The binder covers a mostly helical face of the Act minimal PKS acyl carrier protein from Streptomyces. A patch of leucines, valine and alanine lies there among acidic side chains, and the binder lays its first and third helices across it.

Target sequence: MAEFGQAELEEIMRQSMGEDEPVDLSAQDTRTFEELGYDSLAVLEVVNRIARTYEVQLPEEELAEVKTPIGLLAFVKERLRAAA

Starting binder, a 94-residue minibinder: SDDDDDDDERIIFFFFAFLYRVLLFVERAAARGDDDDAALAEILAEAAVRRFREIRRELKSDKALEILRRYRRRYSDEASPGRKLIERLIRAAQ

Computed backbone of the complex, before any changes:
Amino acid sequence: MAEFGQAELEEIMRQSMGEDEPVDLSAQDTRTFEELGYDSLAVLEVVNRIARTYEVQLPEEELAEVKTPIGLLAFVKERLRAAA
Amino acid sequence: SDDDDDDDERIIFFFFAFLYRVLLFVERAAARGDDDDAALAEILAEAAVRRFREIRRELKSDKALEILRRYRRRYSDEASPGRKLIERLIRAAQ
Repeated sequence: MAEFGQAELEEIMRQSMGEDEPVDLSAQDTRTFEELGYDSLAVLEVVNRIARTYEVQLPEEELAEVKTPIGLLAFVKERLRAAA
Repeated sequence: SDDDDDDDERIIFFFFAFLYRVLLFVERAAARGDDDDAALAEILAEAAVRRFREIRRELKSDKALEILRRYRRRYSDEASPGRKLIERLIRAAQ
């Protein structure tokens, strides 16, 4: 059972940084990945793990415009909904 | 002109998207031990070094180098092929 939501994104983000530091996003969080300490490689690790786990295509050209975790959450949810 | 930093960020993002795929491949190639995969891994590593040098000359910016140095710290295993490629890129900037 591979459902994707905010809790799943938070866990993937925590694992990507390799720390025990919790990731706690509000539903309206405006912080960017950069503000949360995620560089481009860390974001791409998160994205790759999502794409593999949920078997969803996440085009890089659209991802280049996604700057926030909440934005990524919405982007992935829409792609999963469209694939269903 | 006032969007030059946004263009730089896109170039850097796409470089790291490419590099991330190379990192995944070199790790997989090392795990499998296949000579053809090892040869392709070296070709891809050379391409990554070439592209890194190009964007550094074009952007005249250390931002990509700083990202590599930060990411290197997250690799505890100095023997990993991914860590070695990141080190190779950092050396190419010197």

Every structure and outcome here comes from computer prediction, not from laboratory measurement. All mutations are in the binder, and each mutant is built from and compared with the running best, initially the starting design.

## Mutant 1

How would Phe13Trp change the binder's engagement with the target? Phe13, in the first helix, rests against target Leu44, Leu63 and Ala64.

It is predicted to strengthen engagement, and the mutant becomes the running best. Tryptophan keeps those contacts, reaches target Val43 and hydrogen-bonds to the backbone of target Glu60. Its larger ring probably fills the hydrophobic patch better, while supplying an NH that phenylalanine lacks.

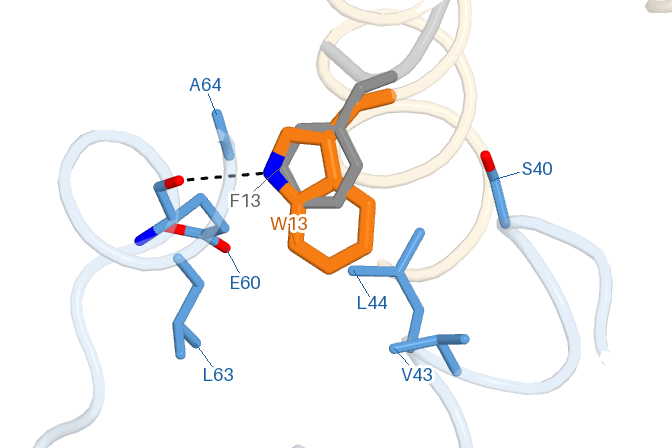
Phe13Trp near target Val43, Leu44, Glu60 and Leu63, with the old side chain gray, the new one orange and target residues blue. Only one of the repeated predictions is pictured each time, with dashes for its possible hydrogen bonds; the text follows the consensus of the predictions, so the two can differ.

## Mutant 2

Does Glu9Met/Phe14Thr/Arg74Lys confer improved recognition of the target? Glu9 pairs with target Lys67 but lies near target Glu34. Phe14 touches target Glu60, Glu61 and Ala64, and Arg74, in the third helix, pairs with target Glu45.

No, predicted recognition worsens sharply, and no reliable binding arrangement emerges. Losing a charge pair and an aromatic ring together may be too much, but the three effects cannot be separated.

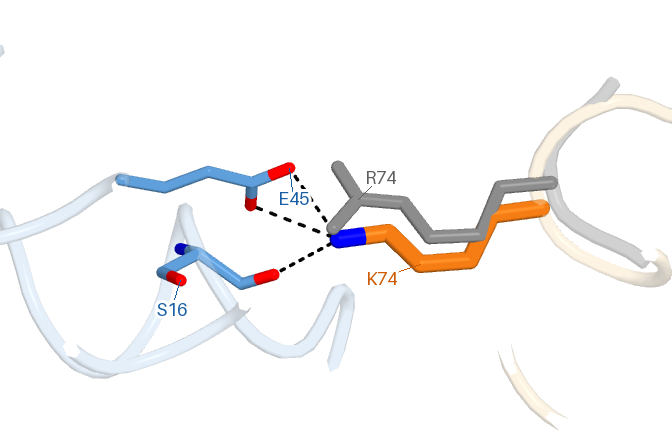
Arg74Lys with target Ser16 and Glu45.

## Mutant 3

Consider Trp13Met, which replaces the ring lying against target Val43, Leu44, Leu63 and Ala64 and bonded to the target's Glu60 backbone. Does it raise, lower, or preserve binding?

It greatly lowers predicted binding, leaving the binder's placement uncertain. Methionine is hydrophobic too, so the site seems to need more, probably tryptophan's broad, rigid ring and its hydrogen bond.

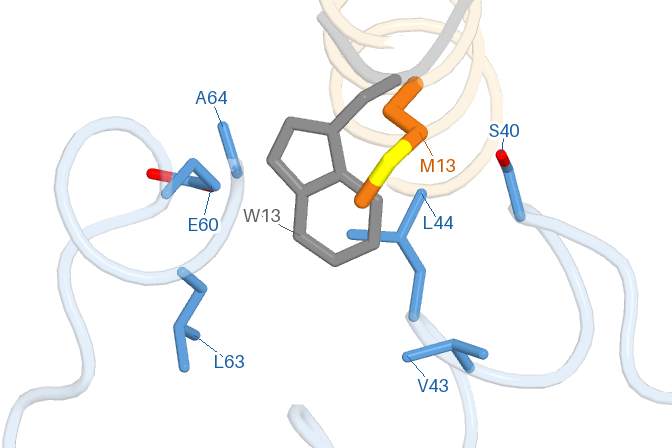
Trp13Met laid onto the earlier pose, with target Val43, Leu44, Glu60 and Leu63.

## Mutant 4

How would Tyr20Trp change engagement? Tyr20, further along the first helix, contacts target Leu41, Glu45 and Asn48.

It weakens modelled engagement. Tryptophan meets the same three residues, so the contacts do not explain the loss. Extra bulk may be awkward beside this partly polar surface.

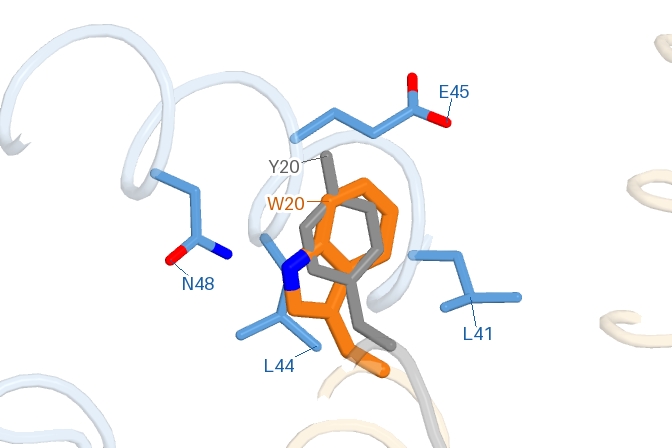
Tyr20Trp with target Leu41, Leu44, Glu45 and Asn48.

## Mutant 5

Does Glu9Asp/Lys63Arg improve recognition? Glu9 forms a salt bridge with target Lys67, close to the like-charged target Glu34, which pairs with binder Lys63.

No; predicted recognition is essentially unaffected, and the running best stays. Asp9 keeps the bridge and avoids target Glu34, while Arg63 finds no lasting partner. The changes may cancel, or both may matter little.

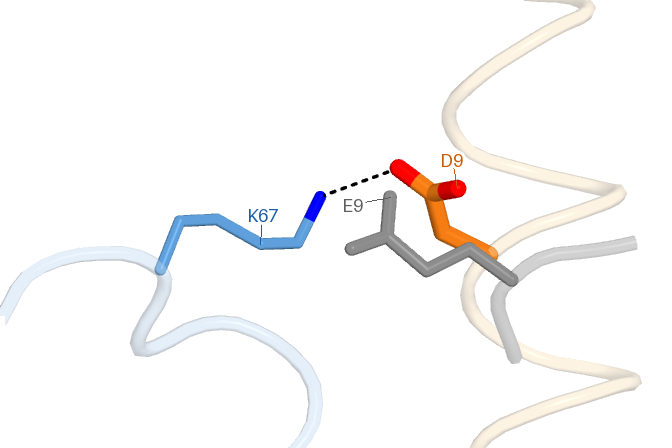
Glu9Asp with target Lys67.

## Mutant 6

Consider Leu24Gly/Asp35Glu/Tyr75Lys, in the first helix, second helix and a loop, respectively. None of the original residues touches the target consistently. Does the combination raise, lower, or preserve binding?

It raises predicted binding substantially, and all three mutations enter the running best. Lys75 forms a salt bridge with target Glu45, which loses its hydrogen bond to binder Tyr71. Gly24 and Glu35 make no regular contact. A positive charge plausibly suits this acidic edge, though this mutant cannot assign the credit.

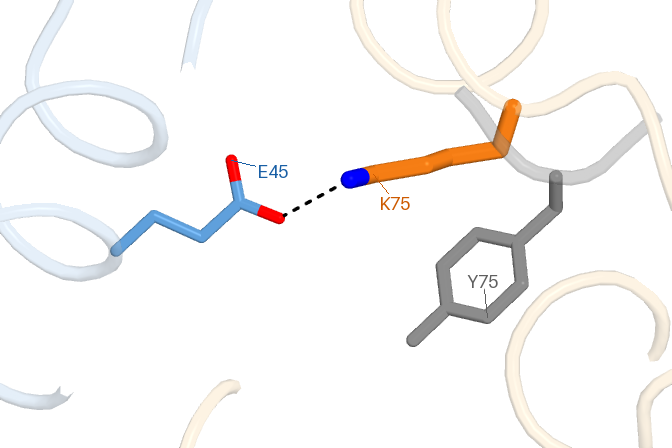
Tyr75Lys with target Glu45, the old binder laid onto the new pose.

## Mutant 7

How would Trp13Phe change engagement now? Trp13 touches target Ser40, Val43, Leu44, Leu63 and Ala64, and bonds to the target's Glu60 backbone.

It is predicted to weaken engagement greatly. Phenylalanine gives up target Ser40, Val43 and the hydrogen bond, suggesting that aromatic character cannot replace tryptophan's reach and NH.

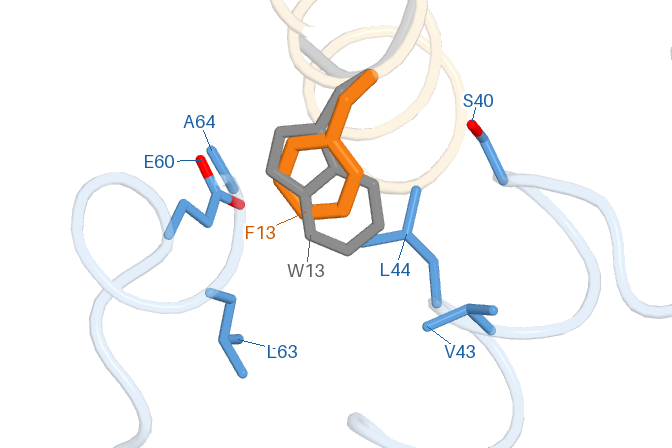
Trp13Phe with target Ser40, Val43, Leu44, Glu60, Leu63 and Ala64.

## Mutant 8

Does Phe16Met/Ile67Glu improve recognition? Phe16 lies against target Ser40 and Leu41, and Ile67, in the third helix, against target Asp39 and Leu41.

No; computed recognition is about the same, and neither mutation is kept. Met16 retains both contacts. Glu67 hydrogen-bonds to the backbone of target Ser40 and Leu41, but repulsion from nearby target Asp39 may offset that gain.

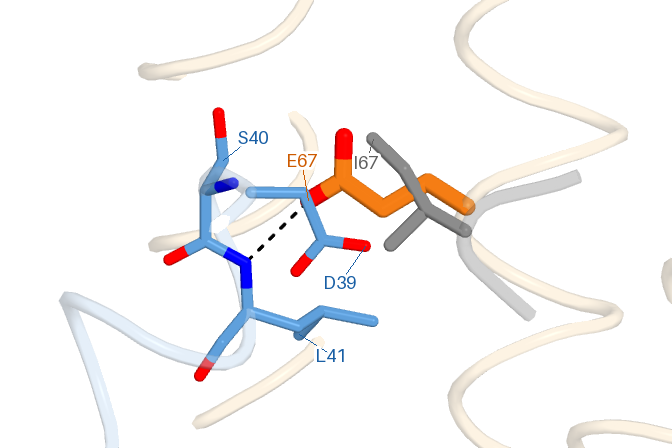
Ile67Glu with target Asp39, Ser40 and Leu41.

## Mutant 9

Consider Arg28Glu, a charge reversal at a first-helix residue with no regular target contact. Does it raise, lower, or preserve binding?

It roughly preserves predicted binding and is not carried forward. Glu28 also stays clear of the target, which probably explains why its charge matters little.

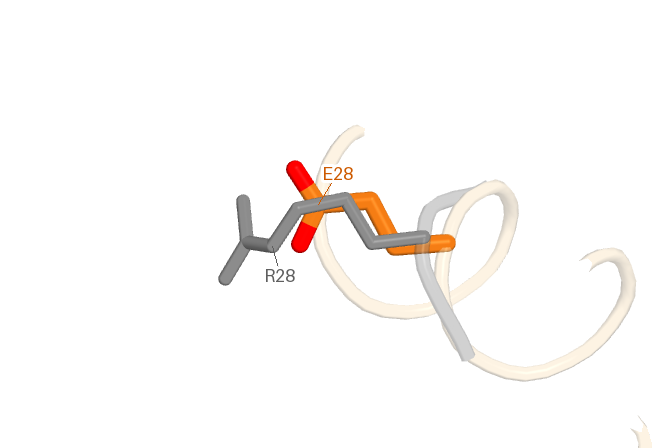
Arg28Glu, with no target residue close enough to draw.

## Mutant 10

How would Ile67Val change engagement? Ile67 sits against target Asp39 and Leu41.

It leaves modelled engagement about unchanged, so Ile67 stays. Valine reaches both residues, making the extra methyl group look dispensable. Elsewhere, binder Arg74 gains a salt bridge to target Asp39 as binder Lys63 loses its own to target Glu34.

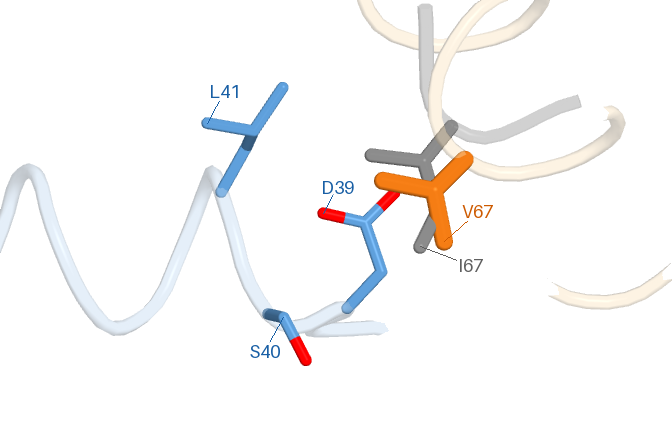
Ile67Val with target Asp39, Ser40 and Leu41.

## Mutant 11

Does Phe16Leu/Arg74Ile improve recognition? Phe16 covers target Ser40 and Leu41, while Arg74 leans on target Met17.

No, predicted recognition is much worse. Leu16 keeps target Ser40 but loses Leu41. Ile74 still touches target Met17, yet removes a positive charge from acidic surroundings. Either change could be responsible.

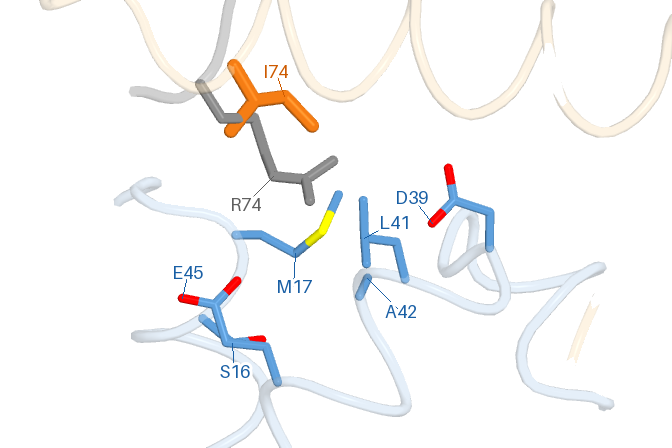
Arg74Ile with target Met17, Asp39, Leu41 and Glu45.

## Mutant 12

Consider Lys75Phe, at the loop residue paired with target Glu45. Does it raise, lower, or preserve binding?

It lowers predicted binding sharply. Phe75 finds no stable contact, and binder Arg74 loses touch with target Met17. This single mutation supports the idea that lysine contributed to the gain in mutant 6, probably through its charge.

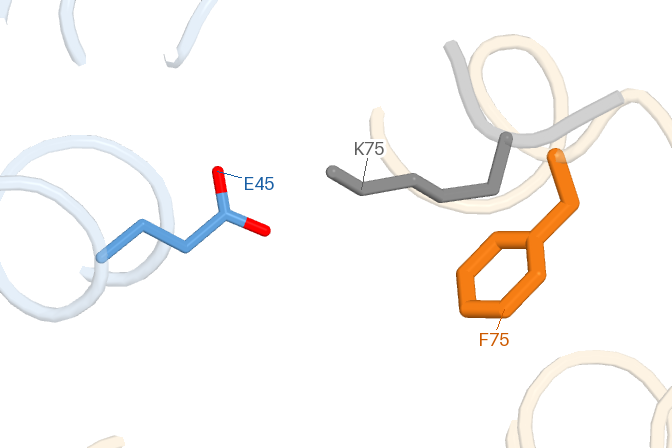
Lys75Phe with target Glu45.

## Mutant 13

How would Arg21Pro/Tyr71Gln change engagement? Arg21, in the first helix, forms a salt bridge with target Glu60, and Tyr71, in the third, rests on target Leu41.

It greatly weakens computed engagement, and the complex cannot be placed reliably. Proline removes the charge and may distort the helix, while glutamine offers less hydrophobic surface than tyrosine. Their separate costs are unknown.

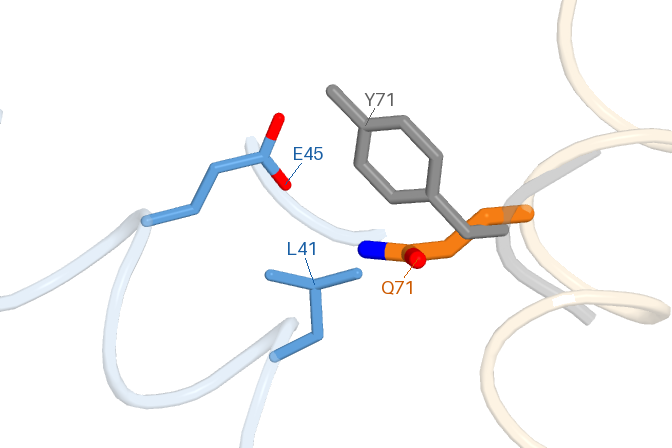
Tyr71Gln laid onto the earlier pose, with target Leu41 and Glu45.

## Mutant 14

Does Trp13Gln/Lys63Asn improve recognition? Trp13 spans the patch around target Leu44 and bonds to the target's Glu60 backbone, while Lys63 pairs with target Glu34.

No, predicted recognition falls steeply. Gln13 only grazes target Ser40, and Asn63 loses the salt bridge. That bridge also vanishes in mutants 5 and 10 with little net effect, so losing tryptophan is the likelier cause.

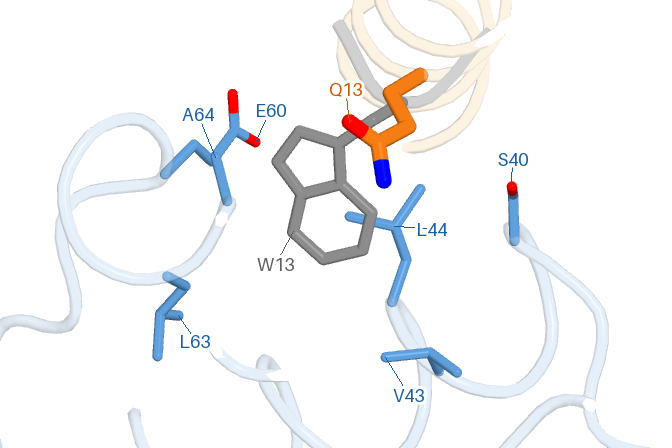
Trp13Gln with target Ser40, Val43, Leu44, Glu60 and Leu63.

## Mutant 15

Consider Trp13Val/Ala17Tyr/Tyr20Leu. Trp13 covers the hydrophobic patch, Ala17 sits against target Leu44 and Glu60, and Tyr20 meets target Leu41, Glu45 and Asn48. Does this raise, lower, or preserve binding?

It lowers predicted binding. Val13 reaches only target Glu60, Tyr17 merely brushes target Leu44 and Glu60, and Leu20 trades target Asn48 for Leu44. A ring one helical turn away apparently fails to replace tryptophan, though no mutation is isolated here.

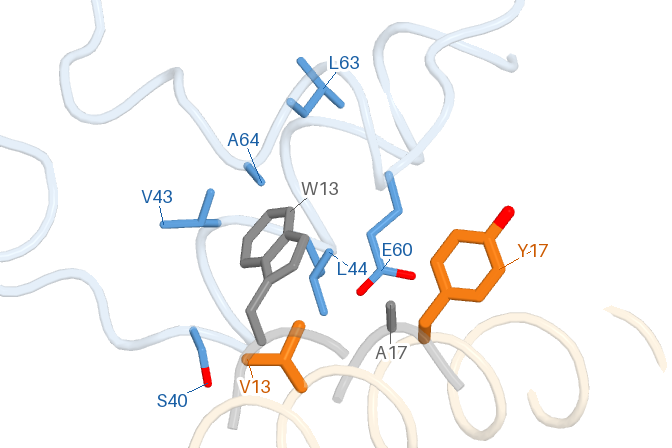
Trp13Val and Ala17Tyr with target Val43, Leu44, Glu60 and Leu63.

## Mutant 16

How would Phe16Tyr change engagement? Phe16 presses against target Ser40 and Leu41.

It is predicted to weaken engagement severely. Tyrosine keeps both contacts, so they offer no explanation. The added hydroxyl may lack room or a partner at the ring's tip.

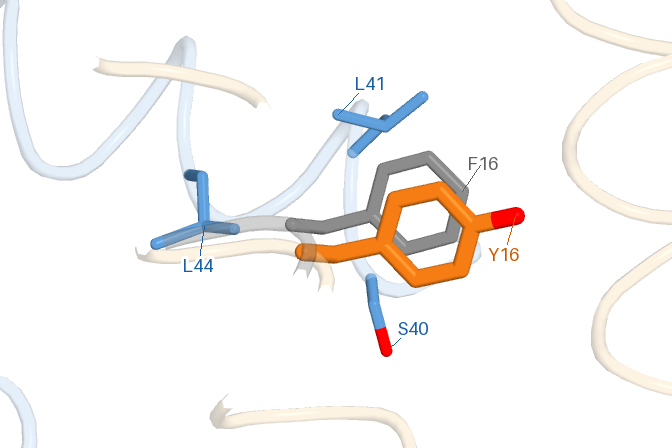
Phe16Tyr with target Ser40, Leu41 and Leu44.

## Mutant 17

Does Ala17Ile/Lys63Asn improve recognition? Ala17 nestles against target Leu44 and Glu60, and Lys63 pairs with target Glu34.

No, modelled recognition worsens. Ile17 adds target Glu61, but binder Phe14 loses target Glu60 and Ala64, and Asn63 has no partner. The branched side chain may crowd a close-fitting spot, although Lys63Asn could share the blame.

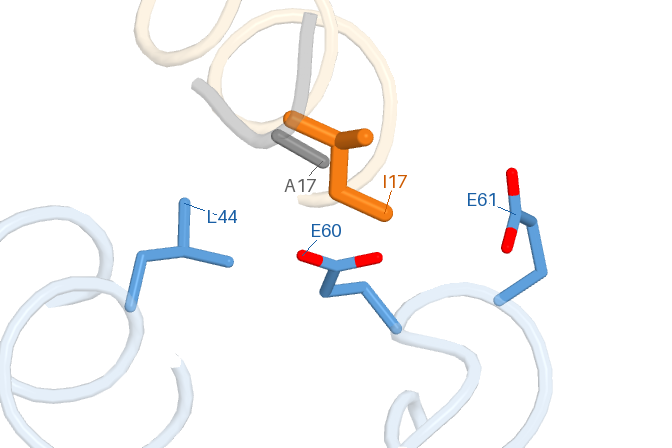
Ala17Ile with target Leu44, Glu60 and Glu61.

## Mutant 18

Consider Phe14Leu/Phe16Ser/Lys75Met. Phe14 touches target Glu60, Glu61 and Ala64, Phe16 touches target Ser40 and Leu41, and Lys75 pairs with target Glu45. Does this raise, lower, or preserve binding?

It lowers predicted binding. Leu14 keeps only target Glu61, and Met75 loses the bridge. Ser16 hydrogen-bonds to target Ser40 and still touches Leu41, which apparently cannot offset the loss of two rings and a charge.

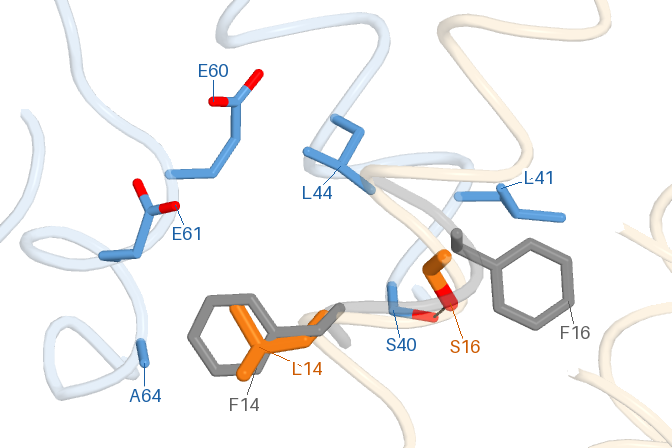
Phe16Ser and Phe14Leu with target Ser40, Leu41, Glu60, Glu61 and Ala64.

## Mutant 19

How would Tyr20Ala/Ala30Arg change engagement? Tyr20 contacts target Leu41, Glu45 and Asn48, while Ala30, in the same helix, has no lasting target contact.

It strengthens predicted engagement, and both mutations join the running best. Ala20 touches target Leu44, binder Leu23 reaches target Leu41, and Arg30 stays off the interface. Binder Arg28 now meets target Arg52 despite their like charges. A small residue at 20 may let the helix settle closer, consistent with tryptophan faring worse there, but Arg30 could also contribute.

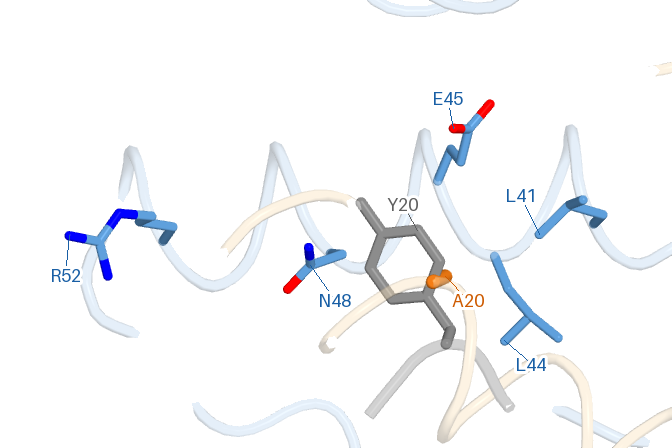
Tyr20Ala with target Leu41, Leu44, Glu45, Asn48 and Arg52.

## What the predictions favor

Mutant 19 is the overall best, with a confidently modelled interface and far better predicted binding than the start. It carries Phe13Trp/Tyr20Ala/Leu24Gly/Ala30Arg/Asp35Glu/Tyr75Lys.

Final binder: SDDDDDDDERIIWFFFAFLARVLGFVERARARGDEDDAALAEILAEAAVRRFREIRRELKSDKALEILRRYRRRKSDEASPGRKLIERLIRAAQ

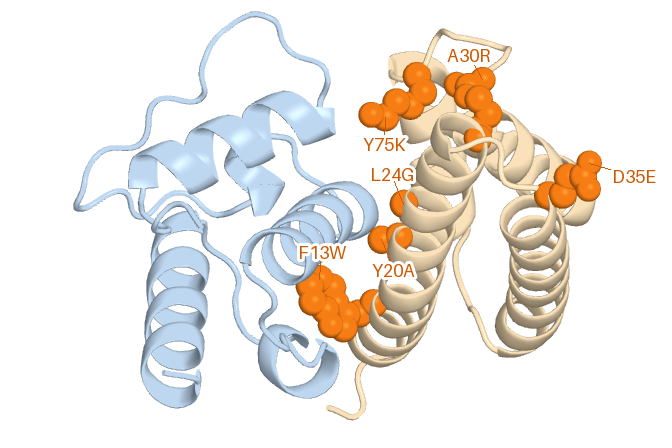
The final complex, target pale blue and binder pale orange, with side chains that differ from the start as orange spheres.

Most clearly, the predictions favor tryptophan at binder position 13, covering target Val43, Leu44, Leu63 and Ala64 and bonding to the target's Glu60 backbone. Beside it, they favor phenylalanine at 14 and 16, with methionine apparently tolerated at 16. Small residues at 17 and 20 seem to suit target Leu44, although that evidence comes largely from combined mutations. Binder Leu23, Ile67 and Tyr71 surround target Leu41, and valine serves about as well at 67.

Around this core, the predictions favor positive charge facing the target's acids: binder Arg21 at target Glu60, and binder Arg70 and Arg74 at target Asp39, with Arg74 also reaching target Glu45. Lysine is favored at binder position 75, though in the final model it hydrogen-bonds to the target's Ser16 backbone instead of pairing with Glu45.

The changes to avoid, by these predictions, are smaller side chains at binder position 13, tyrosine at 16, added bulk at 20 and phenylalanine at 75. With less certainty, the same goes for larger residues at 17, proline in the first helix and loss of the positive charge at 74.